# Minibinder variants against a bacterial CoA-binding domain-containing protein

The target was a bacterial CoA-binding domain-containing protein: MTAPRQKIAIVGASSDRSKFGNKAVRAFVAQGWEVFPINPTLDSIEGVPAYRDLASIPGDHLDRVSFYVPPQVGIRILDQIRDKQVDEVWINPGAESPELLKRAEELGIETIQACSILDVGEDPHSL

The starting design was an 86-residue minibinder: RLRFKVKEKVEDNMIVRAKDIDGNWYIIIIDFDAKTGITKEQALERAKRFLRENLGLTEEHIQYIKARRSRKYGRPYVTVYVLARV

It had no reliably predicted position on the target. All structures and binding changes here were computed, not measured.

## 1. K66->H

Binder K66, on strand 3, had no assignable contacts. Variant K66->H behaved as a poorer binder in the prediction. Its placement stayed uncertain, leaving the drop unexplained.

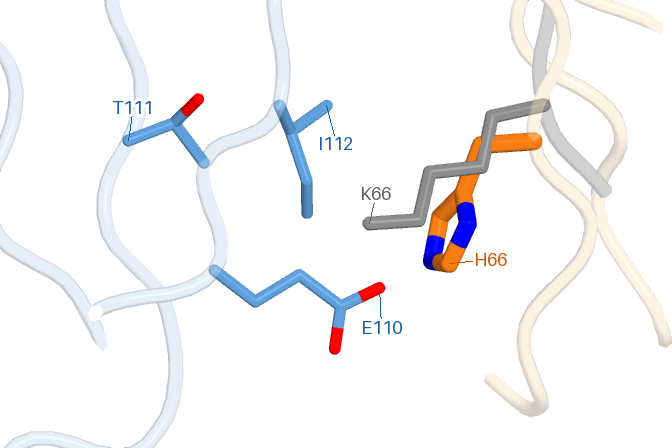
K66->H (old side chain gray, new orange) with target E110, T111 and I112 (blue). Throughout, dashed lines are the polar contacts of just the one model drawn; the text counts only contacts that most of the models share.

## 2. I27->Y/L83->P

These swaps fell on strands 2 and 4, with no known partners. Note on this pair: predicted binding went down. No clear docking emerged, and proline may have disrupted its strand.

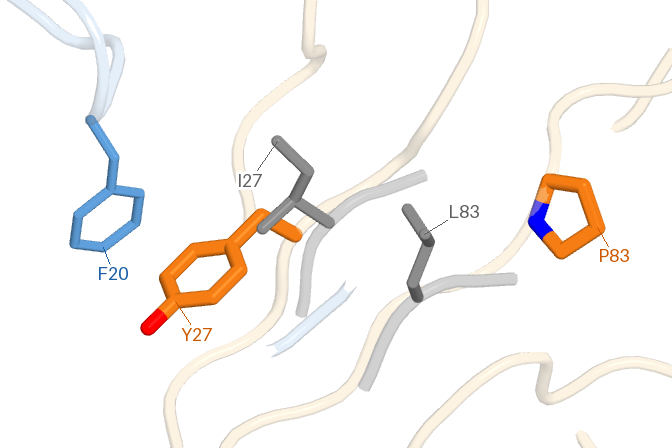
I27->Y/L83->P with target F20, old binder overlaid on the new pose.

## 3. K66->L/R68->M/Y81->F

Strand 3 lost two positive charges and strand 4 a hydroxyl. In silico, this mutant lowered affinity. Added hydrophobicity did not settle the binder onto a site.

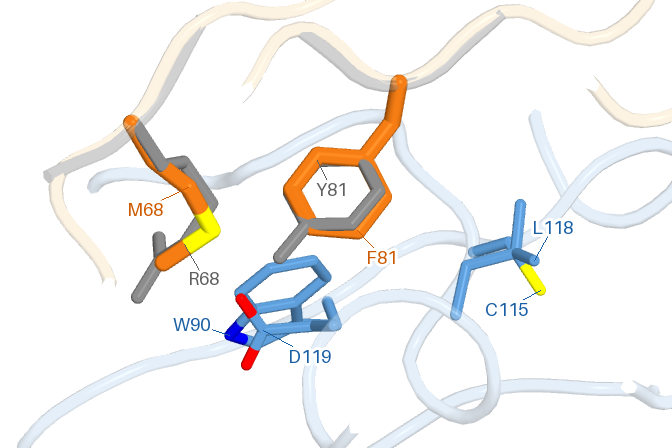
Y81->F/R68->M with target W90, C115, L118 and D119, old binder overlaid on the new pose.

## 4. Y81->K/L83->Y

Strand 4 traded one ring for a charge and gained another nearby. The variant behaved as a compromised binder in the model. Its position was too uncertain to suggest why.

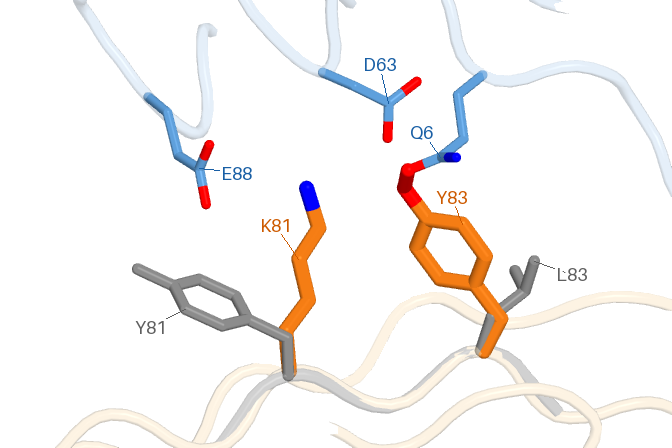
Y81->K/L83->Y with target Q6, D63 and E88, old binder overlaid on the new pose.

## 5. I29->V/Y64->F/Y81->M

Binder I29, on strand 2, was shortened, and tyrosines on strands 3 and 4 became nonpolar residues. Note on this trio: computed binding fell. Again, no contacts could be trusted.

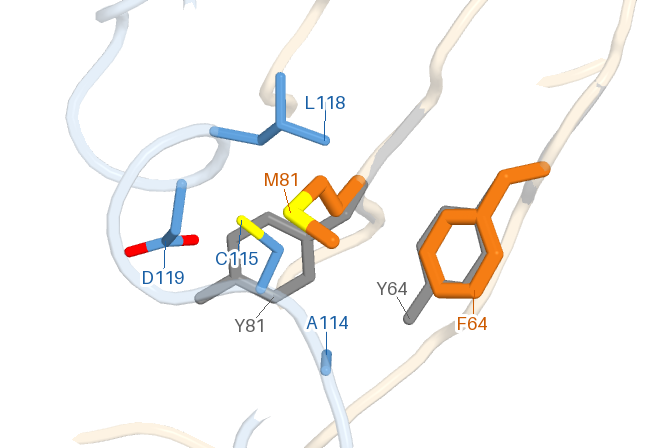
Y81->M/Y64->F with target A114, C115, L118 and D119, old binder overlaid on the new pose.

## 6. K19->A/Y73->F

Neither binder K19 (strand 1) nor Y73 (a loop) had defined partners. In silico, the pair raised affinity and became the current lead. The binder now docked, with A19 against target L118 and F73 against target V120 and G121. Shedding a charge and a hydroxyl plausibly suited these nonpolar spots, though neither swap was tested alone.

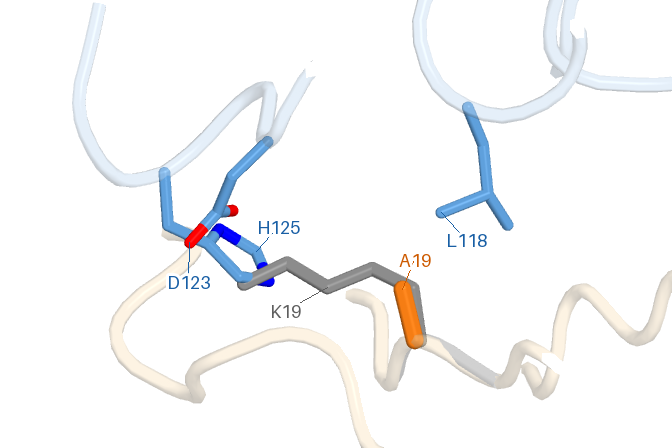
K19->A with target L118, D123 and H125.

## 7. W25->L

Binder W25, on strand 2, made no consistent target contact. Variant W25->L behaved as an improved binder in the prediction and was carried forward. L25 only grazed target P93, while binder R17 gained a hydrogen bond to the target's D119 backbone. Removing the bulky ring may have let the sheet seat better.

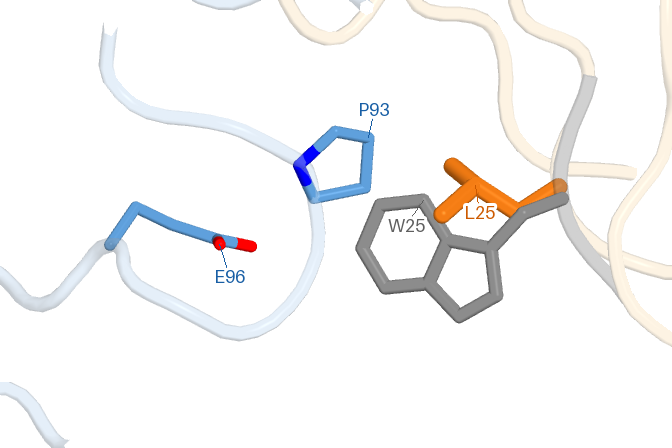
W25->L with target P93 and E96.

## 8. R17->D/I27->M/Y81->H

Binder R17, on strand 1, hydrogen-bonded to the target backbone at L118 and D119, and I27 touched target P93 and C115. Y81 lay against target W90, I112 and A114 and hydrogen-bonded to D119.

Note on this mutant: predicted binding went down. M27 reached more of the target, but those hydrogen bonds vanished, and binder R68 came near the like-charged target R64. The polar losses probably outweighed the added packing.

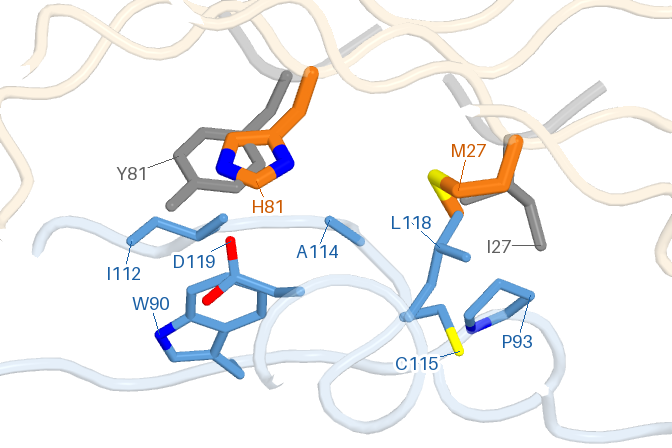
Y81->H/I27->M with target W90, P93, I112, A114, C115, L118 and D119.

## 9. V6->F

Binder loop residue V6 rested on target L118 and D123. In silico, V6->F left affinity about the same and was not kept. F6 met the same partners, while gains at binder A19 may have offset losses at F73 and Y81.

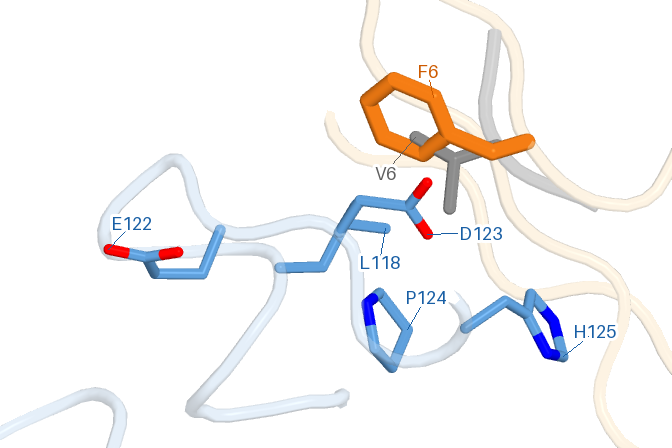
V6->F with target L118 and E122 through H125.

## 10. F4->A/V6->G/A18->R

Binder loop residue F4 touched target F20 and H125, V6 met target L118 and D123, and A18, on strand 1, brushed target L118. The modelled variant behaved much like the current lead, which stayed. Positions 4 and 6 disengaged and binder R17 lost its bond to target D119, suggesting those contacts were dispensable.

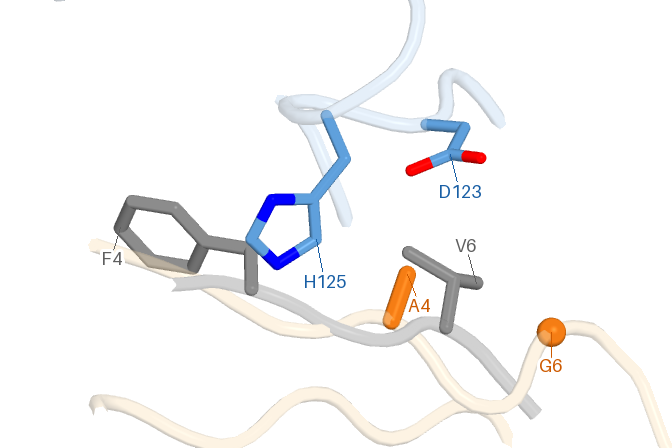
V6->G/F4->A with target D123 and H125, old binder overlaid on the new pose.

## 11. F4->N/R17->V/K72->Q

Binder F4 contacted target F20 and H125, R17 held the target backbone, and K72, on strand 3, formed a salt bridge with target D119. Note on these swaps: predicted binding fell sharply. Reliable docking was lost. Since F4 had seemed expendable, removing both basic residues around target D119 was the likelier cause.

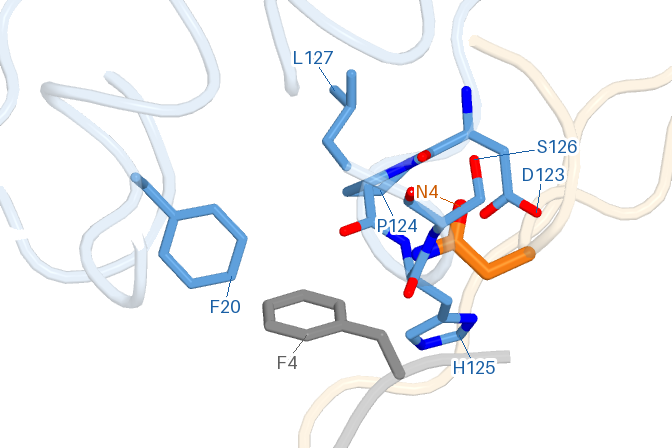
F4->N with target F20 and D123 through L127, mutant overlaid on the earlier pose.

## 12. K66->R/R68->F

Binder K66 paired with target E110 and hydrogen-bonded to the T111 backbone. R68 formed salt bridges with target E88 and E110 and touched I112. In silico, this mutant lowered affinity greatly. It had no dependable placement, perhaps because the bulkier groups fitted poorly against the target strand.

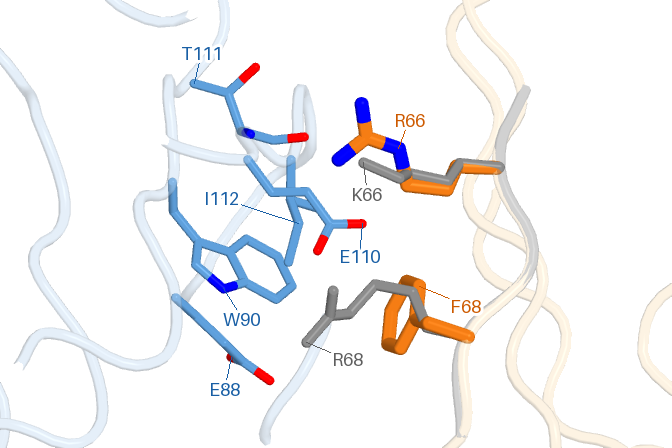
R68->F/K66->R with target E88, W90 and E110 through I112, mutant overlaid on the earlier pose.

## 13. K5->Q

Binder loop residue K5 hydrogen-bonded through its backbone to target H125. Variant K5->Q was predicted to be roughly equivalent to the current lead and was set aside. Q5 made no lasting contact, so that bond probably contributed little.

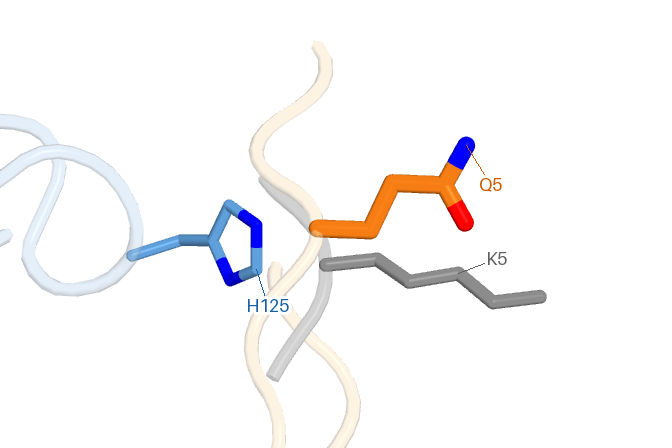
K5->Q with target H125.

## 14. K66->R/Y81->R

Binder K66 engaged target E110 and T111, while Y81 covered target W90, I112, A114 and D119. Note on this pair: computed binding dropped steeply. The binder could no longer be placed with confidence. Arginine likely suited the largely nonpolar patch under position 81 poorly, although K66->R, shared with mutant 12, could also have been responsible.

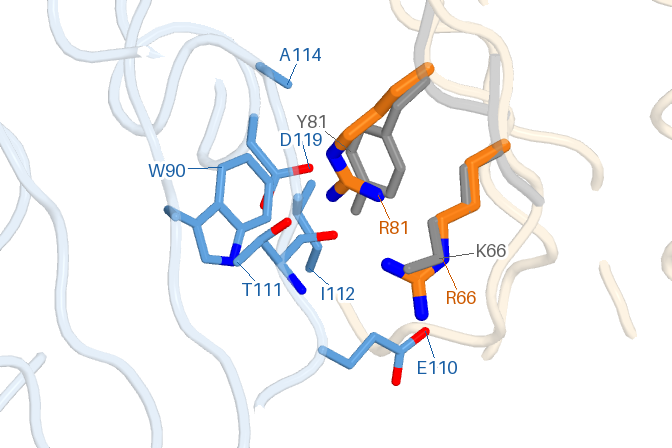
Y81->R/K66->R with target W90, E110 through I112, A114 and D119, mutant overlaid on the earlier pose.

## 15. R17->Y

Binder R17 lay along target L118 and bonded to the backbone there and at D119. In silico, R17->Y lowered affinity. Tyrosine kept the packing but not the hydrogen bonds, and binder F73 left target V120 and G121. This lone swap suggested that arginine's long, hydrogen-donating side chain helped anchor the target helix.

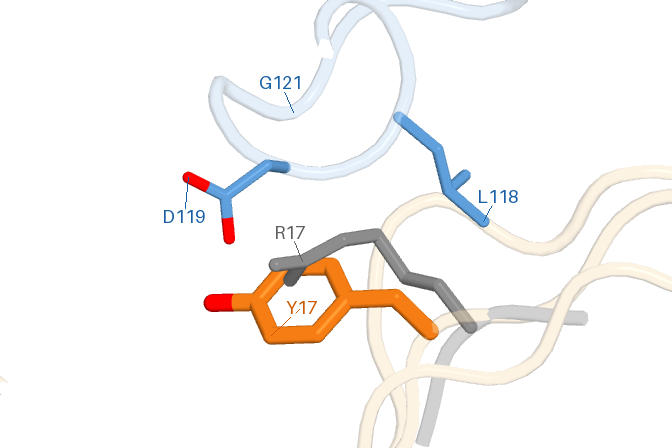
R17->Y with target L118, D119 and G121.

## 16. I27->Y/Y64->L

Binder I27 touched target P93 and C115. Y64 rested on target I112 and Q113 and bonded to the T111 and Q113 backbone. The variant behaved as a weaker binder in the model. Y27 exchanged target C115 for A114, and L64 kept only its packing against target Q113. Lost hydrogen bonds or crowding at position 27 could explain the decline.

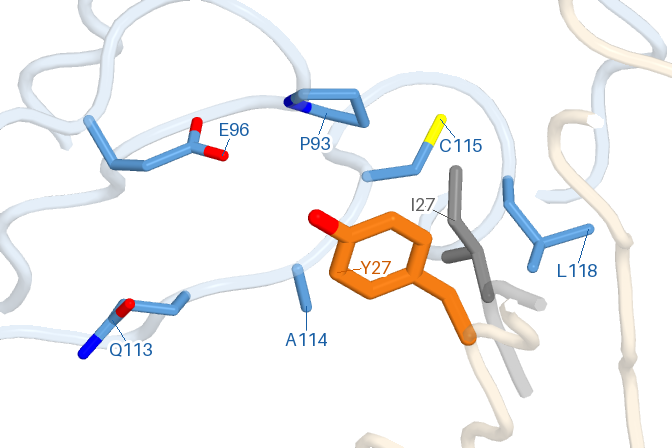
I27->Y with target P93, E96, Q113 through C115 and L118.

## 17. K5->N/I27->S/R68->I

Binder K5 bonded to target H125, I27 met target P93 and C115, and R68 bridged target E88 and E110. In silico, this mutant raised affinity greatly and became the current lead.

S27 hydrogen-bonded to the target's C115 backbone, I68 kept target I112 without the salt bridges, and N5 just skimmed target D123. Binder A19 gained target L118 and P124, and binder D20 bonded to target H125, while V6 disengaged. A small polar residue at 27 may have allowed a closer fit, but no swap was isolated.

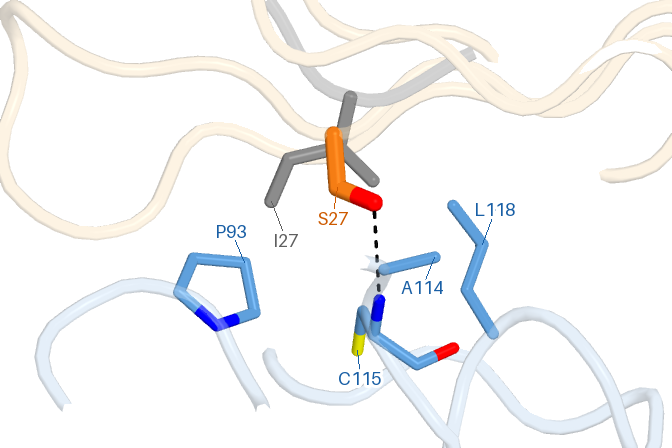
I27->S with target P93, A114, C115 and L118.

## What the predictions favor

Mutant 17 was the best design, combining K5->N/K19->A/W25->L/I27->S/R68->I/Y73->F: RLRFNVKEKVEDNMIVRAADIDGNLYSIIIDFDAKTGITKEQALERAKRFLRENLGLTEEHIQYIKAIRSRKFGRPYVTVYVLARV

Its interface was confidently modelled, and its predicted binding far exceeded that of the start.

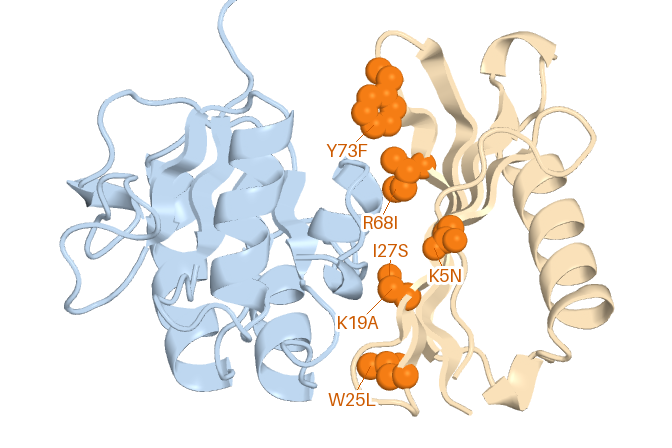
The final complex, target pale blue and binder pale orange, with side chains changed from the start as orange spheres.

The predictions favor a binder sheet that combines nonpolar packing with hydrogen bonds to the target backbone. Around target L118 through G121, that means binder R17 for backbone bonding, K72 for a salt bridge to target D119, and nonpolar A19, I29 and F73. Along target E110 through A114, it means lysine at binder position 66, a hydrogen-bonding tyrosine at 64 and a compact hydrophobe at 68. Binder Y81 spans both regions, covering target W90 and I112 while bonding to D119. Near target P93 and C115, smaller side chains fared best: leucine at 25 and serine at 27.

The predictions argue against replacing binder R17, Y64, K66, K72 or Y81 and against bulky rings at 25 or 27, while positions 4 through 6 appear fairly tolerant. Among the favored residues, only R17 and L25 were supported by single swaps in a docked design. The rest depend mainly on combined swaps and modelled contacts.